A minibinder against the sulfurtransferase subunit TusB

The starting design is a 64-residue minibinder that lays a helix and a strand against TusB, a sulfurtransferase complex subunit from Gammaproteobacteria. All structures and binding effects here are computed, and none has been checked by experiment.

Target sequence: MILHTLNTAGISDSFRDCLRMAQAGDAILLLGDGVYNAIPGSETALALRDCEAKVMALDTDVAAAGLDQRLGPTLLVDMDGFVGLTEYYPRQMAWY

Starting design: SEKRISRDAVIDALEKLRNSGAMSFNLTIPGDKGEFSEEDLEIIRNSVDSEEGKQLFQDLINQL

Modelled complex:
Amino acid sequence: MILHTLNTAGISDSFRDCLRMAQAGDAILLLGDGVYNAIPGSETALALRDCEAKVMALDTDVAAAGLDQRLGPTLLVDMDGFVGLTEYYPRQMAWY
Amino acid sequence: SEKRISRDAVIDALEKLRNSGAMSFNLTIPGDKGEFSEEDLEIIRNSVDSEEGKQLFQDLINQL
Repeated sequence: MILHTLNTAGISDSFRDCLRMAQAGDAILLLGDGVYNAIPGSETALALRDCEAKVMALDTDVAAAGLDQRLGPTLLVDMDGFVGLTEYYPRQMAWY
Repeated sequence: SEKRISRDAVIDALEKLRNSGAMSFNLTIPGDKGEFSEEDLEIIRNSVDSEEGKQLFQDLINQL
């Protein structure tokens, strides 16, 4: 089980490789510019929907991007939730 | 003089590392590189938490 953190927006090598590595039981946490990947209807959001990993976004980064309440079904976590994810998952990959 | 390994080959190696199940790691993967230098690979290797994992990563890279 791996916690993936995805920091870049758009179809990129980081995005493709993150989704390639993600498996059932993994989580993808969208951080920084990565929160743009979850905008409903976008190419990246469609790919994330088809991914078997649990997709989440950090609430403060969503707010900083101006995307409050615009990410549809994407689960938001706060910083305490982020810390909890880092404690739950023994392995982590950060994609920049 | 500097050996460079393609990003796809490095990601393949990391996928094998993940599938081994033998270690813990906290890895940072740069997004804007199509090839990785020896310095880049050493940074990745050092991010692997176990000596078994470091050696496995190095063995996989040496096959390239």

The binder's first strand pairs with the target's last through backbone hydrogen bonds, and binder F25 and I29 cover a nonpolar patch formed by target I2, M93 and W95. Alongside, the binder's first helix faces target D13, D17, R20 and M21.

The first mutant is D8E+I44F. Binder D8, in the first helix, lies near the like charge of target D17, while I44, in the second helix, has no stable target contact. The predicted effect is strongly positive, and both swaps are kept. Neither new side chain holds a contact, but binder L14 gains packing on target M93, and binder S24 and F25 engage target P90. Relief of charge repulsion is a plausible reason, though the two swaps cannot be separated.

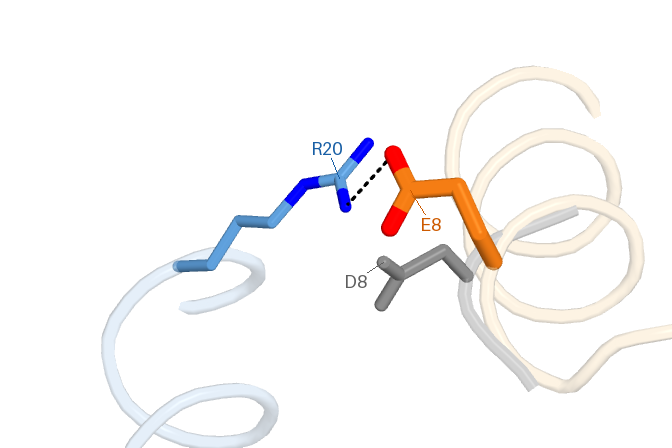
D8E is shown near target R20, with the old side chain gray, the new one orange and the target blue. Dashes in these pictures mark polar contacts in a single prediction; only those that persist from model to model count as bonds in the text.

Next, D12L replaces a first-helix aspartate that forms a salt bridge with target R20. The swap is expected to enhance affinity and is carried forward. The leucine only grazes R20, so the contacts do not explain the gain; leucine's greater preference for helices may contribute.

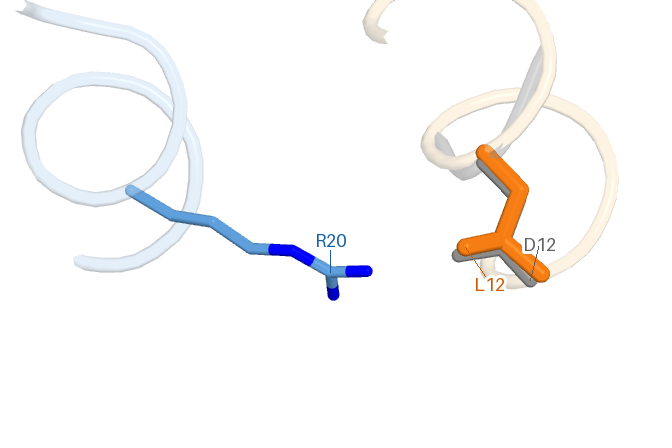
D12L is shown beside target R20.

R18V+I29L alters both helix and strand. Binder R18 packs against target I2 and Q23, hydrogen-bonds to Q23 and the M21 backbone, and forms a salt bridge with D26, while binder I29 rests on target M93 and W95. The predicted effect is strongly negative. V18 retains only the packing on I2 and a backbone bond to target R91, whereas L29 keeps the isoleucine's partners. Either swap could be responsible.

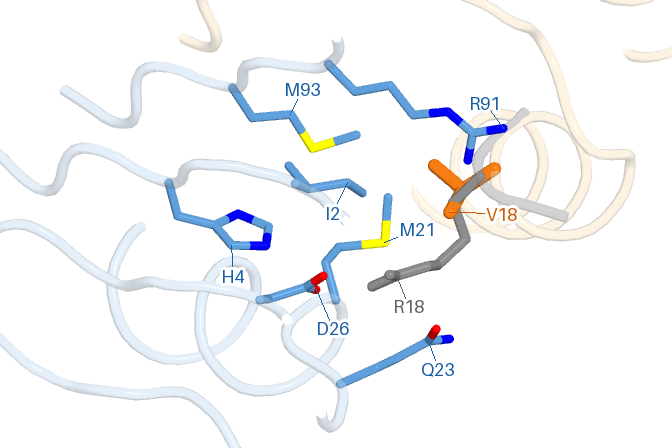
R18V is shown among target I2, M21, Q23, D26 and R91.

R18F changes that same arginine alone, with its links to target I2, M21, Q23 and D26. It is expected to reduce affinity sharply. The ring lies against target I2, M21 and M93, but the arginine's polar side-chain contacts vanish. Binder L14 also leaves M93, and binder E8 loses a salt bridge it has by now formed with target R20. A bulky ring may unsettle the helix's seating.

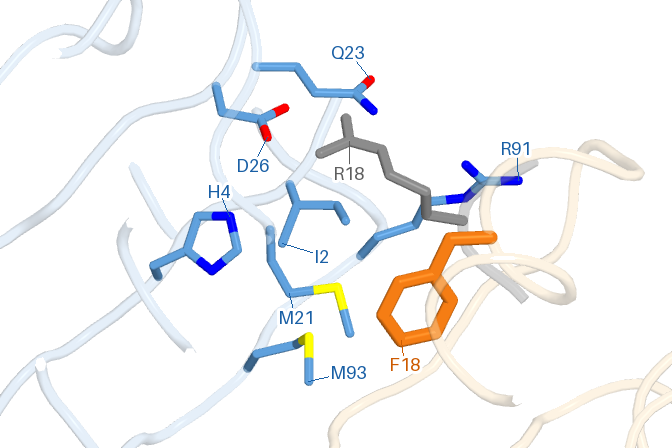
R18F is shown with target I2, M21, Q23, D26 and M93.

I29V shortens the strand residue that covers target M93 and W95. The predicted effect is large and negative. Valine preserves the backbone pairing and still meets W95, but no longer reaches M93, and binder S24 and F25 let go of target P90. This spot seems to depend on isoleucine's particular length and shape.

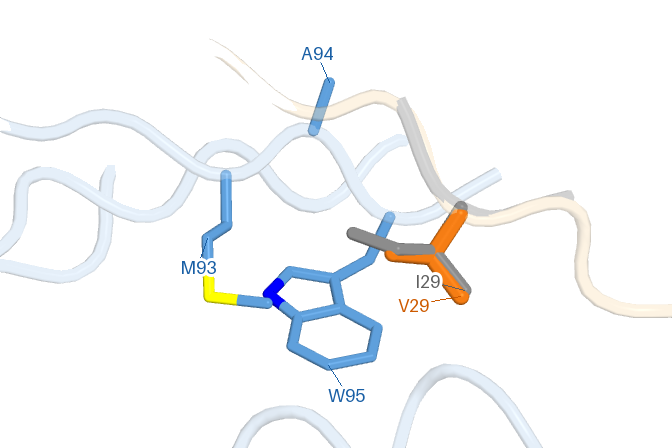
I29V is shown against target M93, A94 and W95.

In L14Q+L27F, the first swap replaces a helix leucine resting on target M21 and M93, and the second a strand leucine whose backbone pairs with target Q92 and A94. The pair is expected to reduce affinity greatly. The binder cannot be placed reliably, so there are no new contacts to read. A polar amide on a nonpolar patch or crowding by the ring could be the cause.

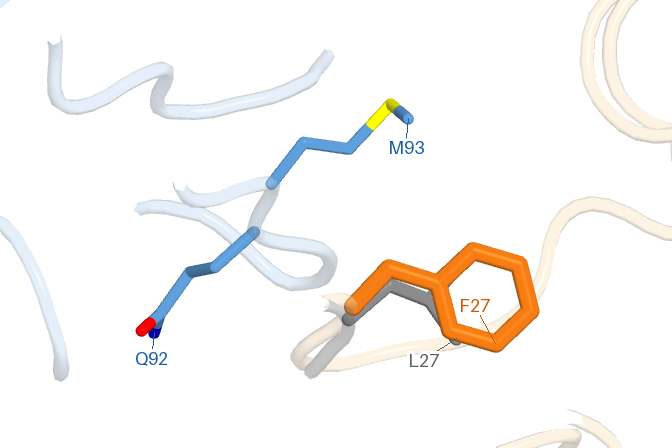
L27F is shown near target Q92 and M93.

R7Y replaces a helix arginine that lies against target D13 and forms a salt bridge with D17. The predicted effect is strongly negative, and the modelled binding arrangement is uncertain. Tyrosine lacks the positive charge that probably suits this acidic corner of the target.

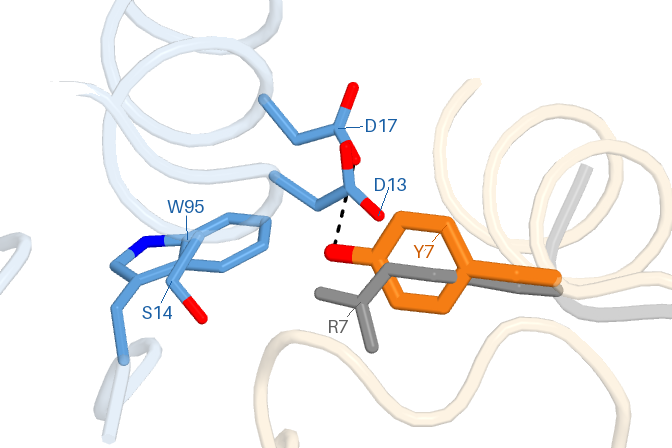
R7Y is shown with target D13, S14, D17 and W95.

M23K falls in the loop before the binder's first strand, where methionine only brushes target P90 and R91. It is expected to enhance affinity greatly and joins the best design so far. Lysine touches the same residues just as lightly. Binder R18 loses its hydrogen bond to target Q23 and its salt bridge to D26, but also escapes the like charge of target R91. These shifts offer no clear explanation, though a charged side chain may suit an exposed loop better.

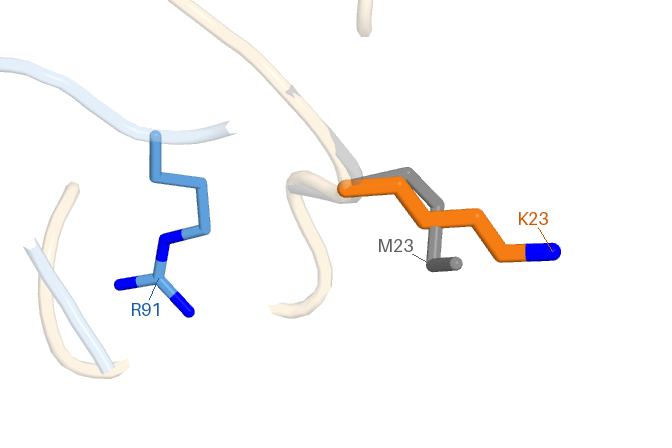
M23K is shown beside target R91.

F25W enlarges the strand residue nestled among target I2, R91, Q92 and M93. A large negative effect is predicted. Tryptophan keeps all those partners and the backbone bonds, while binder R18 loses its packing on target M21. The larger ring may disturb its neighbors in a space that phenylalanine already fills.

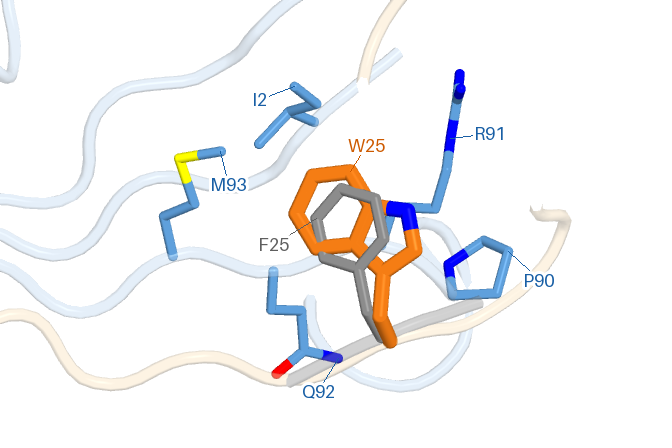
F25W is shown among target I2, P90, R91, Q92 and M93.

R7T+N26Q changes the helix arginine that meets target D13 and D17, along with a strand asparagine that skims target Q92. This mutant is expected to reduce affinity substantially. Q26 now packs against Q92, but T7 hardly reaches D17. The missing salt bridge is the likelier cause, although neither swap is tested alone.

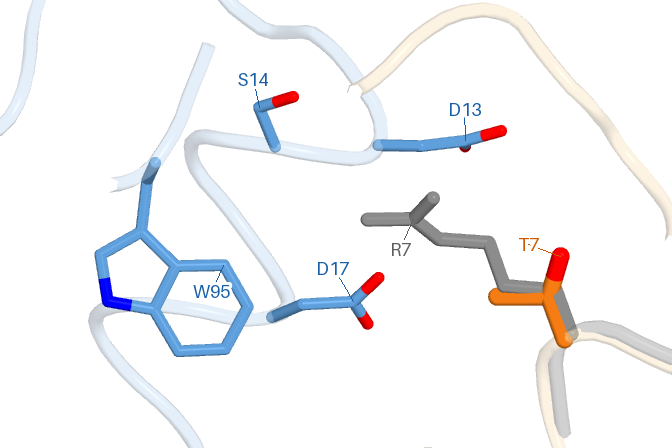
R7T is shown with target D13, S14, D17 and W95.

S24W replaces a small loop residue that sits against target P90. The predicted effect is strongly negative. Tryptophan still packs there and adds a hydrogen bond to the P90 backbone, but binder L14 loses target M21. Accommodating the ring may shift the binder, so that a local gain costs packing elsewhere.

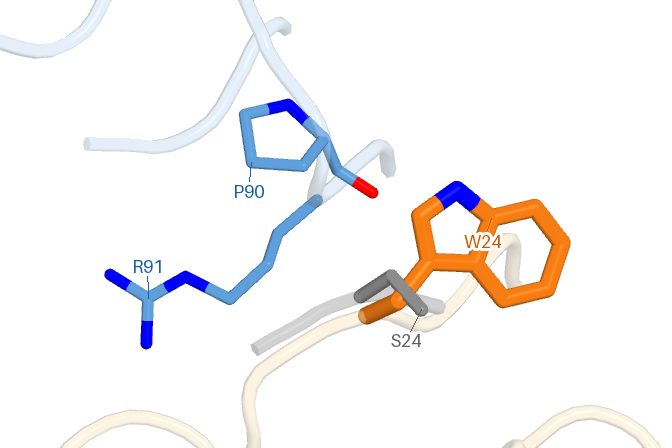
S24W is shown beside target P90 and R91.

L14K puts a charge in place of the helix leucine lying on target M21 and M93. It is expected to reduce affinity sharply. Lysine makes only glancing contact with those methionines and target W95, and binder I29 also loses M93. Burying a charge is costly, which probably makes lysine a poor match for this nonpolar surface.

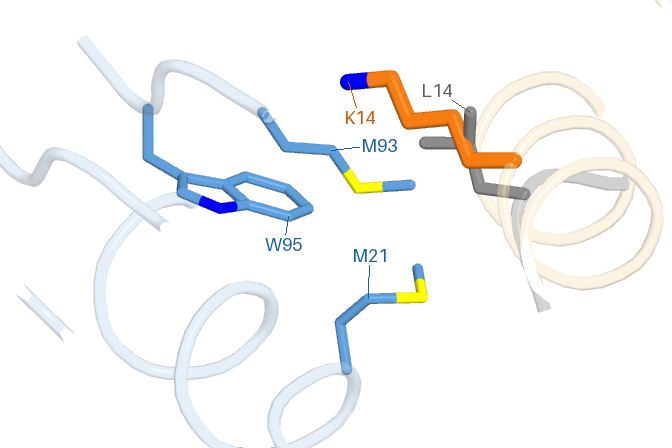
L14K is shown with target M21, M93 and W95.

R18P replaces the arginine late in the first helix, which now packs against target I2, M21 and Q23 and hydrogen-bonds to the M21 backbone. The predicted effect is roughly neutral, and the best design so far keeps arginine. Proline retains only the I2 packing and the backbone bond to target R91, much as valine does. The contacts do not explain this tolerance, but it suggests that the arginine's polar bonds are dispensable in this version of the binder.

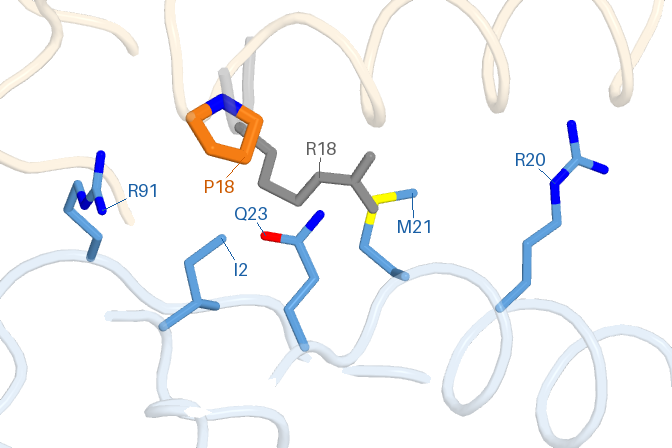
R18P is shown among target I2, M21, Q23 and R91.

S24V puts a branched side chain in place of the loop serine resting on target P90. The effect is predicted to be strongly negative. Valine makes scant contact with target P90 and R91, and binder L14 comes away from both M21 and M93 of the target. Together with the tryptophan result, this suggests that the loop needs a small residue here for the helix to seat well.

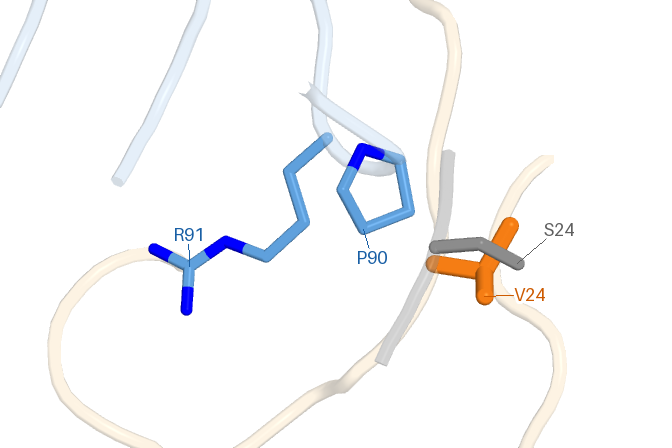
S24V is shown beside target P90 and R91.

R7M+R18E exchanges two helix arginines, the first touching target D13 and D17 and the second target I2, M21 and Q23. The combination is expected to reduce affinity greatly. M7 scarcely meets D17, while E18 keeps its packing but brings a negative charge close to target D26. Lost attraction and new repulsion may both contribute.

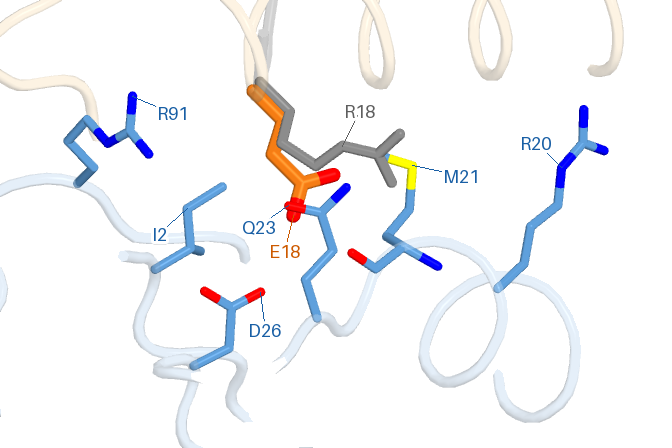
R18E is shown among target I2, M21, Q23, D26 and R91.

R7L+T28L places leucines at the helix position paired with target D17 and at a strand position leaning on target Y96. The predicted effect is large and negative, and no dependable bound arrangement emerges. The share due to T28L is unknown, but the result fits the other mutants that remove the charge of binder R7.

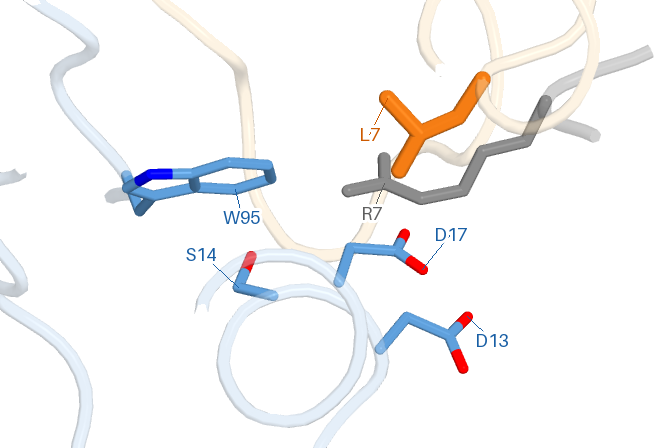
R7L is shown with target D13, S14, D17 and W95.

F25Y adds a hydroxyl to the strand ring that contacts target I2, R91, Q92 and M93. It is expected to reduce affinity markedly. Tyrosine maintains the backbone pairing but loses the packing on I2 and Q92. The polar hydroxyl is probably unwelcome beside I2 and displaces the ring.

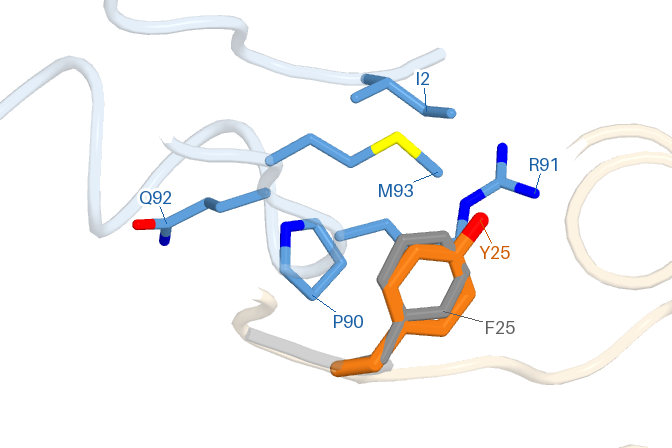
F25Y is shown among target I2, P90, R91, Q92 and M93.

I11E replaces a helix isoleucine packed against target D17, R20 and W95. The predicted effect is negative. Glutamate forms a salt bridge with R20, but binder E8 loses its own bridge to that residue. The new side chain also gives up W95 and sits near the like charge of D17. It appears to trade one salt bridge for another while sacrificing nonpolar packing.

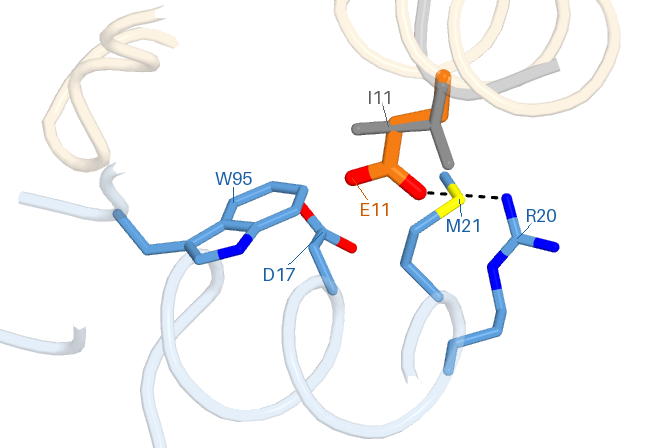
I11E is shown with target D17, R20, M21 and W95.

N19Q+I29L changes a helix asparagine that lightly touches target Q23 and the strand isoleucine over target M93 and W95. The predicted effect is strongly negative. Q19 has no lasting contact, L29 keeps W95 but loses M93, and binder L14 and R18 stop packing on target M21. The swaps are not separated, but every mutant that alters I29 fares poorly, which points to isoleucine's shape.

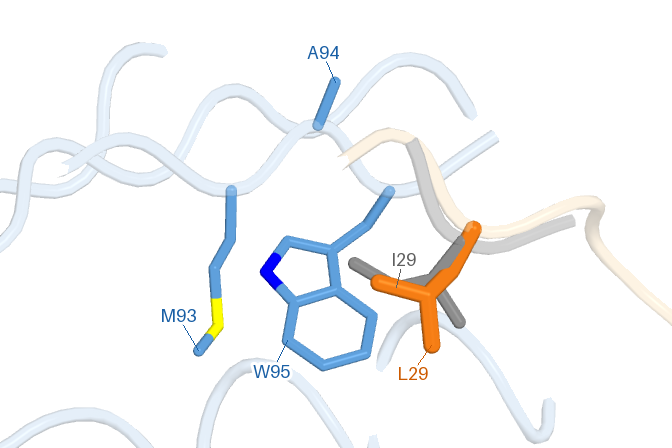
I29L is shown against target M93, A94 and W95.

The best design overall carries D8E+D12L+M23K+I44F. Its interface is modelled with confidence, and together the swaps are expected to enhance affinity greatly over the start.

Final design: SEKRISREAVILALEKLRNSGAKSFNLTIPGDKGEFSEEDLEIFRNSVDSEEGKQLFQDLINQL

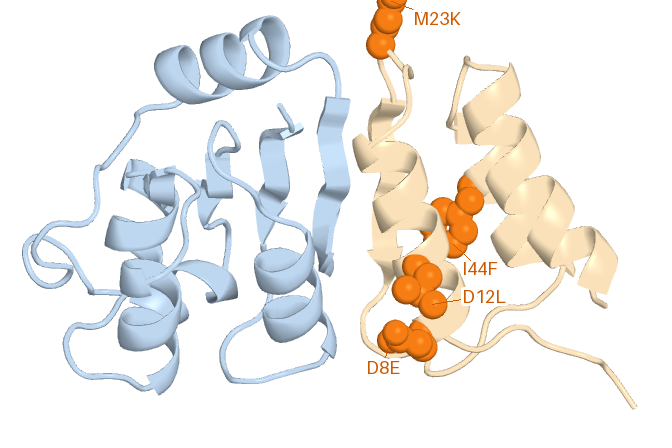
The final complex is shown with the target pale blue, the binder pale orange and the side chains that differ from the start as orange spheres.

The predictions favor a binder whose backbone, from F25 to G31, pairs with the target's edge from P90 to Y96, with closely fitted nonpolar side chains covering target I2, M21, M93 and W95. On the binder, that means phenylalanine at 25, isoleucine at 11 and 29, and leucine at 14. Around this core, the favored design matches charges, with binder R7 facing target D17 and binder E8 and E15 facing target R20. Binder position 18 accepts arginine or proline, and position 24 does best with serine.

The predicted gains come from outside the core, with leucine at binder position 12, lysine at 23, and E8 and F44 as a pair. The models argue against removing the charge of binder R7, putting charges at 11 or 14, placing phenylalanine at 18, enlarging 24, or making even conservative swaps at 25 and 29.